# Fitting a nanobody to spore protein N

A phenylalanine on one helix of the target lies against two greasy side chains from a nanobody's CDR3 loop, with glutamines on either side. The target is small, acid-soluble spore protein N from Bacillaceae. All structures and outcomes here are a model's predictions, unverified by experiment.

Target: MPYQKDKQQAFHAAQQAFLQAEEAVGHIEVHAPEYGRNLKRAHKEIEEATQQIDKALGVASEHQKRQLEQFQEQLEGFTSSIE

Starting nanobody: QVQLQESGGGLVQPGGSLRLSCAASGSDFDLLKMGWYRQDPGKGRELVALITNDGRAFYAGSVKGRFTISRDNAKNTVYLEMSSLKPEDTAVYYCNASVRDSSDDIEFFWGQGTQVTVSS

Backbone model:
């Protein structure tokens, strides 16, 4: 049975991974020489955030679950925008 | 509690232009990360444009070069200027904002949406 401390740690790890994915997406510039590298980084960060959110959902409270589902929706929007 | 109000949608011919506005209230505007998403019926929302706290703008590949996101801090408003509009840009456009609360958790807010229809 998860404890409150474990739920907060998992939630904050997922949030940090989401922020890293958002930052990576924000660095993509189609005409920049770094485009290919930044695109690859964004895909990697989105995948890592997806994994952290899945882990956090395993122990999340109902309130945290709604917030994690918002992160999932945002990540799906990022994925669609960089395809 | 952040409240967002979109405006500026409507019907426009292909090749036309629109300017969407999103007025924000209920928080210090400088703390908000802002973005525009769009949604076709039966699909998830797609990120269209994002403006980060440090002023970086991101655009979906399908709109790059045609859309511009900007902000006016004096009016607490973010804009999406859309040009060279195509039928595939038809969607409900949603303003999105995020902010860190007092517990350092990210909180998301959505507007009600504004319809953009591009049709001859």

That phenylalanine is the target's Phe18. Numbering runs sequentially along each chain, with no antibody scheme. Mutations are always in the nanobody, and each trial is compared with the current lead, initially the starting design.

## 1. Positions 103 and 108

Isoleucine goes in place of both Ser103, which grazes target His12, and Phe108, which rests on Phe18, Gln70, Phe71 and Gln74. The variant ranks far worse, and the model cannot place it reliably. Losing an aromatic ring beside the target's phenylalanines is a plausible cause, though neither mutation is tested alone.

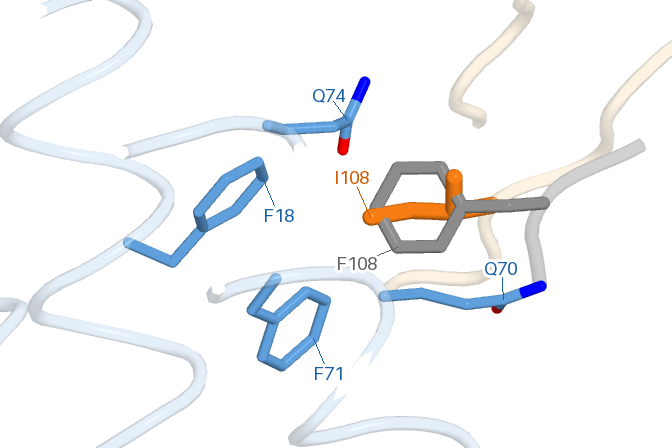
Isoleucine (new, orange) in place of Phe108 (old, gray), with target Phe18, Gln70, Phe71 and Gln74 (blue). Each close-up shows one of several predicted models, with close polar atoms joined by dashes; the discussion ignores those that don't recur across predictions.

## 2. Positions 50, 105, 106 and 108

This trial puts phenylalanine in place of Leu50, tyrosine in place of Asp105, methionine in place of Ile106 and histidine in place of Phe108. Leu50 brushes target Glu22, Asp105 meets Phe11 and His12, and Ile106 shares the Phe18 and Phe71 patch with Phe108. The set is predicted to be very damaging, leaving no dependable binding mode. Histidine may be too polar for that patch, but the blame cannot be divided.

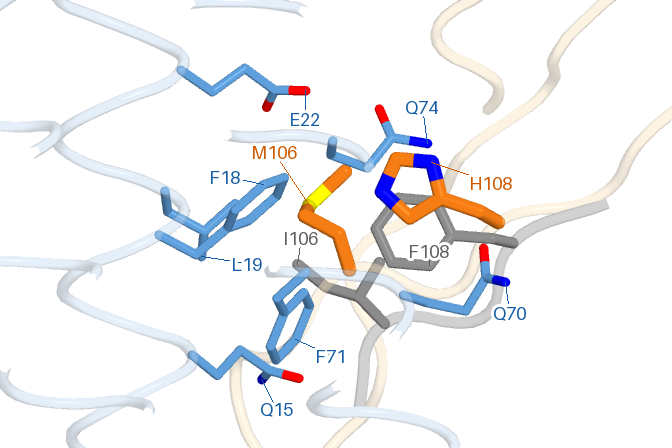
Histidine for Phe108 and methionine for Ile106, overlaid on the earlier pose near target Phe18, Leu19 and Phe71.

## 3. Positions 58 and 106

Tyrosine goes in place of CDR2's Phe58, which touches target Val25, Gly26 and Ser81, and leucine in place of Ile106, which touches Gln15, Phe18, Leu19 and Phe71. The pair ranks better and becomes the current lead. Leu106 keeps the same partners, while Tyr58 adds a hydrogen bond to Ser81, a possible source of the gain.

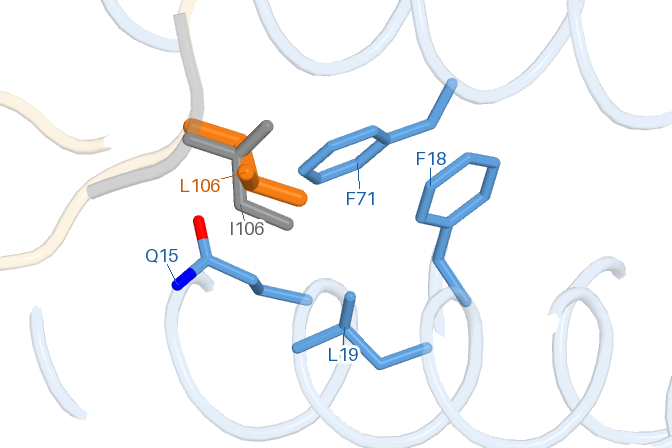
Leucine for Ile106, with target Gln15, Phe18, Leu19 and Phe71.

## 4. Position 105

Here leucine stands in place of Asp105, which lies against target Phe11 and hydrogen-bonds to His12. The mutation is predicted to be tolerated, without improving on the lead, and is not kept. Leucine retains only the Phe11 contact, so better hydrophobic packing may offset the lost bond.

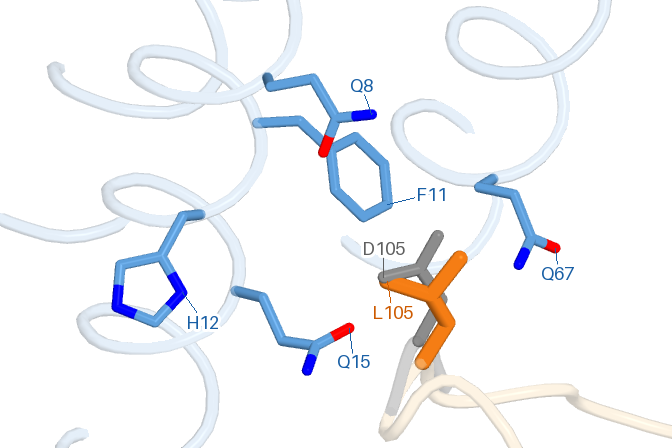
Leucine for Asp105, with target Phe11, His12 and Gln15.

## 5. Positions 58 and 105

Phenylalanine goes in place of Tyr58, the partner of target Ser81, and glycine in place of Asp105, beside Phe11. This is expected to hurt badly. Phe58 reaches Ile28 and Ile82 but cannot hydrogen-bond to Ser81. Gly105 leaves Phe11, and the nanobody's Leu106 stops packing against Gln15, so both regions may contribute.

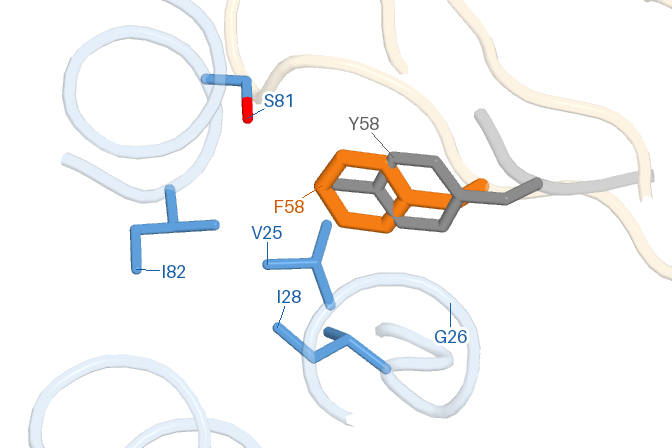
Phenylalanine for Tyr58, with target Val25, Ile28, Ser81 and Ile82.

## 6. Positions 33, 52, 58 and 106

The mutations are arginine in place of Lys33, isoleucine in place of Thr52, phenylalanine in place of Tyr58 and isoleucine in place of Leu106. Lys33 pairs with target Glu22, Thr52 has no stable partner, Tyr58 bonds to Ser81 and Leu106 sits by Phe18. The variant is predicted to bind worse. Arg33 preserves the salt bridge, but Phe58 retains only Val25, Ile106 loses Phe18, and framework Leu47 drops its backbone bond to Gly77. Any of these losses could matter.

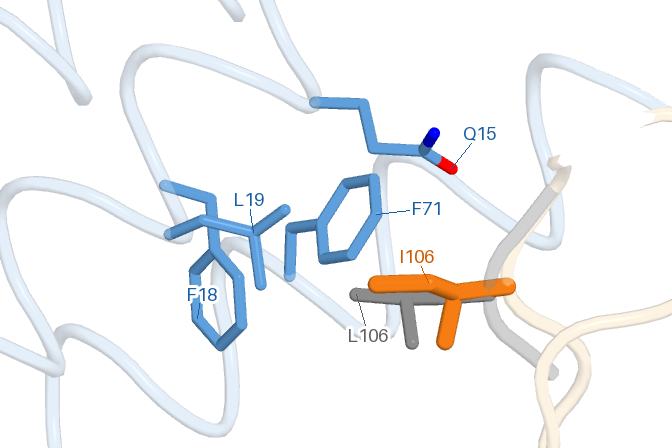
Isoleucine for Leu106, with target Gln15, Phe18, Leu19 and Phe71.

## 7. Positions 105 and 108

Leucine in place of Asp105, next to target Phe11, accompanies asparagine in place of Phe108, next to Phe18 and Phe71. The result ranks far worse and has no trustworthy pose. Since Leu105 alone is neutral, suspicion falls on asparagine, probably too small and polar for this aromatic surface.

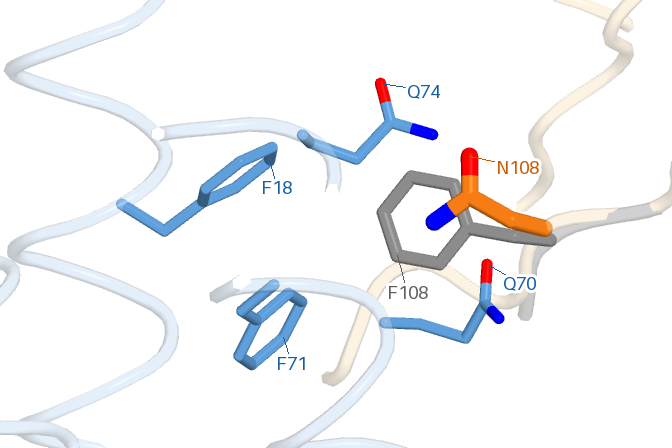
Asparagine for Phe108, overlaid on the earlier pose near target Phe18, Gln70, Phe71 and Gln74.

## 8. Positions 50, 58, 96 and 100

This variant has phenylalanine in place of Leu50, aspartate in place of Tyr58, glutamine in place of Asn96 and valine in place of Arg100. Tyr58 engages target Val25, Gly26 and Ser81, while the others only skim the surface. The combination is expected to hurt severely, and no convincing complex emerges. Trading a packed ring for a short, charged side chain is one candidate explanation.

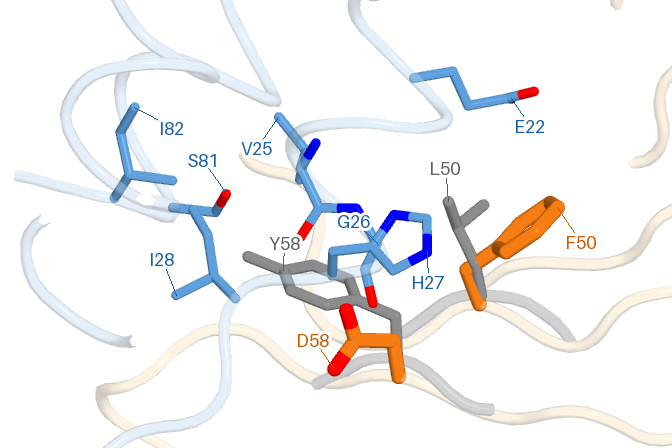
Aspartate for Tyr58 and phenylalanine for Leu50, overlaid on the earlier pose near target Glu22, Val25 and Ser81.

## 9. Positions 50 and 58

Valine goes in place of Leu50, at the edge of target Glu22, and methionine in place of Tyr58, by Val25 and Ser81. The pair ranks worse. The nanobody shifts, Met58 lands on Glu23, and framework Arg45 loses its salt bridge to Glu73. A flexible chain may locate CDR2 less firmly than a ring.

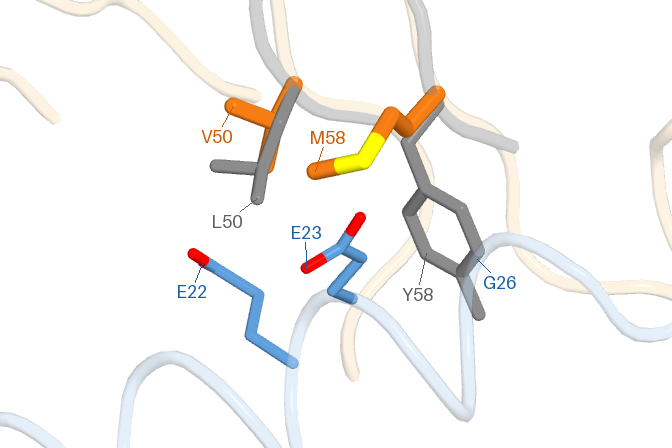
Methionine for Tyr58 and valine for Leu50 near target Glu22, Glu23 and Gly26, with the old nanobody overlaid on the new pose.

## 10. Positions 57 and 105

Isoleucine in place of Ala57, which has no lasting target contact, joins leucine in place of Asp105, beside target Phe11 and His12. Together they are predicted to be advantageous, and both enter the lead. Ile57 just reaches Gly26, Leu105 rests on Phe11, and framework Leu47 gains a backbone hydrogen bond to Ser81. Leu105 alone is neutral, which points to Ile57, perhaps acting indirectly.

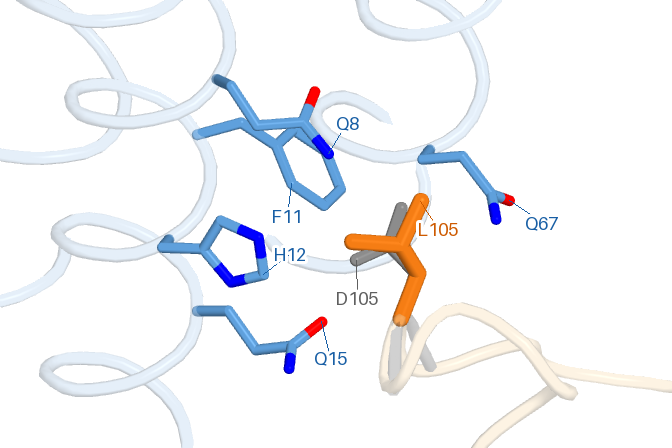
Leucine for Asp105, with target Phe11, His12 and Gln15.

## 11. Positions 56 and 58

Next come isoleucine in place of Arg56, which grazes target Gly26 and His27, and aspartate in place of Tyr58, bonded to Ser81. Predicted binding is far worse. The nanobody docks differently, with both new residues against Arg41. Asp58 forms a salt bridge there, which apparently cannot make up for leaving the original arrangement.

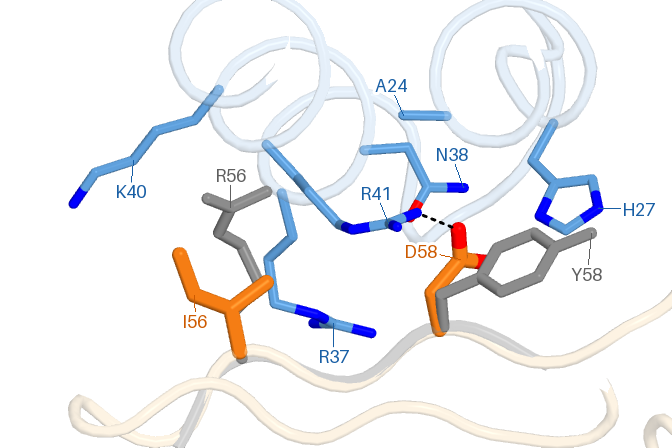
Aspartate for Tyr58 and isoleucine for Arg56 near target His27 and Arg41, with the old nanobody overlaid on the new pose.

## 12. Position 100

Leucine goes in place of Arg100, which lightly touches target Leu19. The mutation is expected to help and is carried forward. Leu100 only brushes Gln15, so the contacts do not explain the gain.

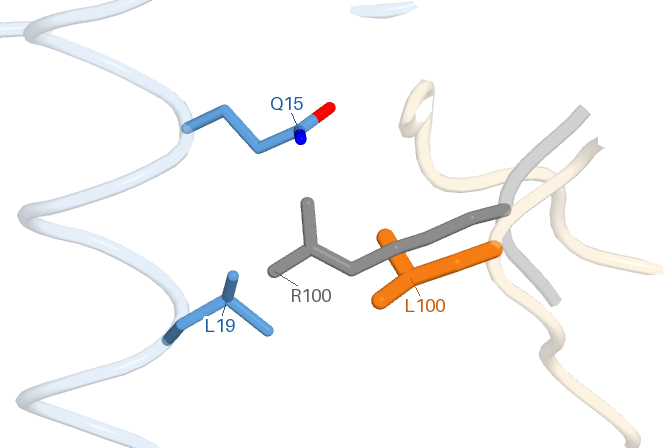
Leucine for Arg100, with target Gln15 and Leu19.

## 13. Position 104

Glycine stands in place of Asp104, whose backbone hydrogen-bonds to target Gln15. The ranking hardly moves, and the lead stays. Glycine makes the same bond, suggesting the side chain is dispensable.

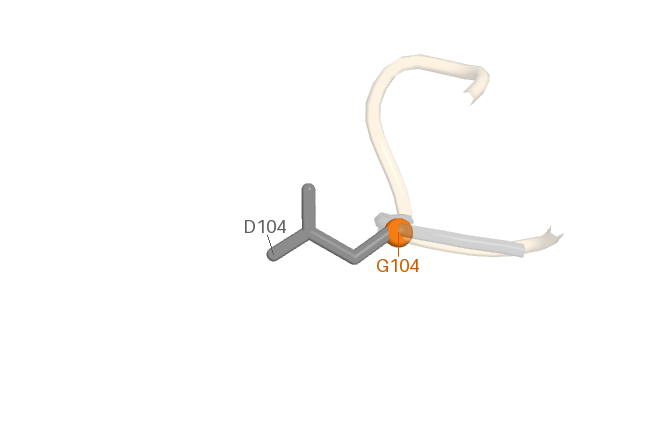
Glycine for Asp104, with no target residue near enough to draw.

## 14. Positions 30 and 104

Serine in place of CDR1's Asp30, which has no regular partner, accompanies glycine in place of Asp104, bonded to target Gln15. The pair is predicted to be neutral and is not kept. Ser30 finds no partner either, and the backbone bond survives.

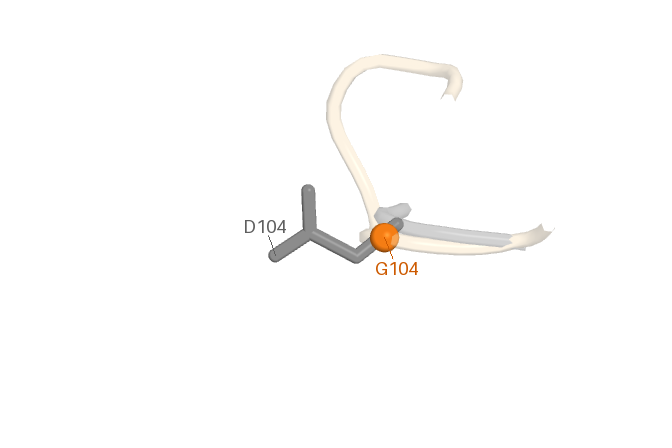
Glycine for Asp104, with no target residue in close range.

## 15. Positions 58 and 96

Phenylalanine goes in place of Tyr58, now against target Val25, Ile28 and Ser81, and threonine in place of Asn96, which skims Gln74. The variant ranks far worse. Phe58 still packs, but both its position and framework Leu47 lose their hydrogen bonds to Ser81, and Thr96 has no stable contact. The missing hydroxyl is a likely factor, though threonine may share responsibility.

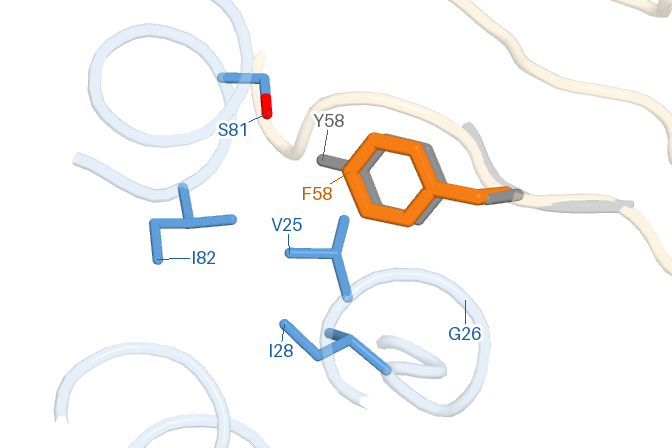
Phenylalanine for Tyr58, with target Val25, Ile28, Ser81 and Ile82.

## 16. Positions 52, 56, 104 and 105

This trial puts serine in place of Thr52, glutamine in place of Arg56, glycine in place of Asp104 and isoleucine in place of Leu105. Thr52 has no steady partner, while the others meet target His27, Gln15 and Phe11, respectively. The variant is predicted to bind better and becomes the lead. Gln56 hydrogen-bonds to the Gly26 backbone, framework Lys64 gains a salt bridge to Glu29, and positions 104 and 105 keep their partners. The new polar links may explain the gain, but no single mutation can claim it.

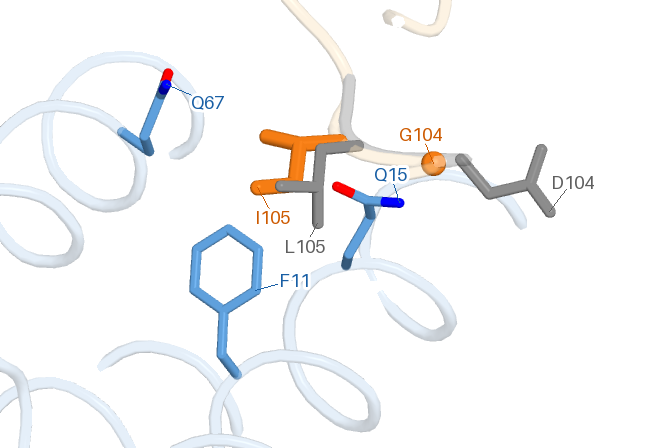
Isoleucine for Leu105 and glycine for Asp104, with target Phe11, Gln15 and Gln67.

## 17. Positions 56 and 58

Arginine goes in place of Gln56, bonded to target Gly26, and phenylalanine in place of Tyr58, bonded to Ser81. The pair is predicted to be highly damaging. Both new residues pack without hydrogen-bonding, and the framework's Leu47 and Lys64 lose their links to Ser81 and Glu29. Packing alone seems insufficient here.

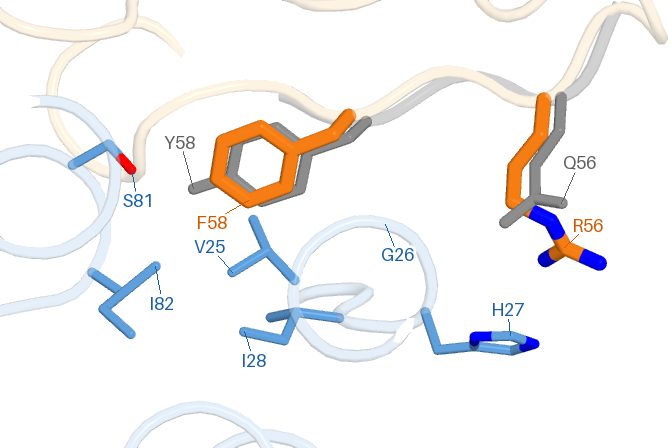
Phenylalanine for Tyr58 and arginine for Gln56, with target Val25, Gly26, Ser81 and Ile82.

## What this target wants

The best design comes from trial 16. It ranks far better than the start and has a confidently predicted interface.

Final nanobody: QVQLQESGGGLVQPGGSLRLSCAASGSDFDLLKMGWYRQDPGKGRELVALISNDGQIYYAGSVKGRFTISRDNAKNTVYLEMSSLKPEDTAVYYCNASVLDSSGILEFFWGQGTQVTVSS

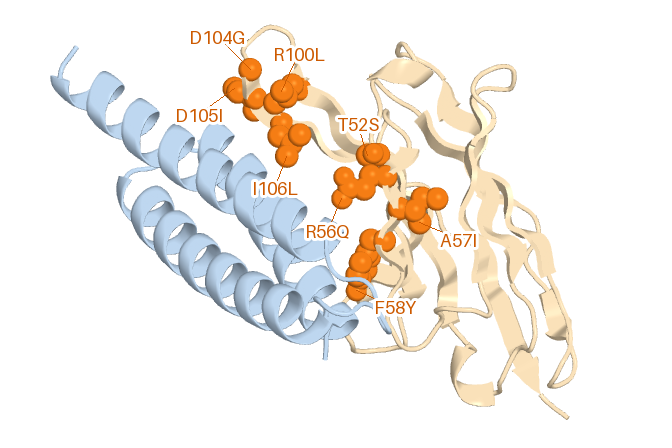
The final complex, with the target pale blue, the nanobody pale orange and side chains changed from the start as orange spheres.

In CDR3, the predictions favor phenylalanine at 108 and leucine at 106 against target Phe18 and Phe71. Isoleucine or leucine at 105 suits Phe11, and leucine outranks arginine at 100. Position 104 appears to need only its backbone.

In CDR2, they favor tyrosine at 58, packing on target Val25 and Ile28 while bonding to Ser81, alongside Gln56 and Ile57. Around these, the nanobody's Lys33, Arg45 and Lys64 pair with target Glu22, Glu73 and Glu29. Framework Tyr37 and Trp110 bond to Gln74 and Gln70, and Leu47 holds Gly77, Phe78 and Ser81.

The predictions argue most against replacing the nanobody's Phe108 or Tyr58, even with similar rings. Every variant that gives up either ranks worse, although each carries other mutations too.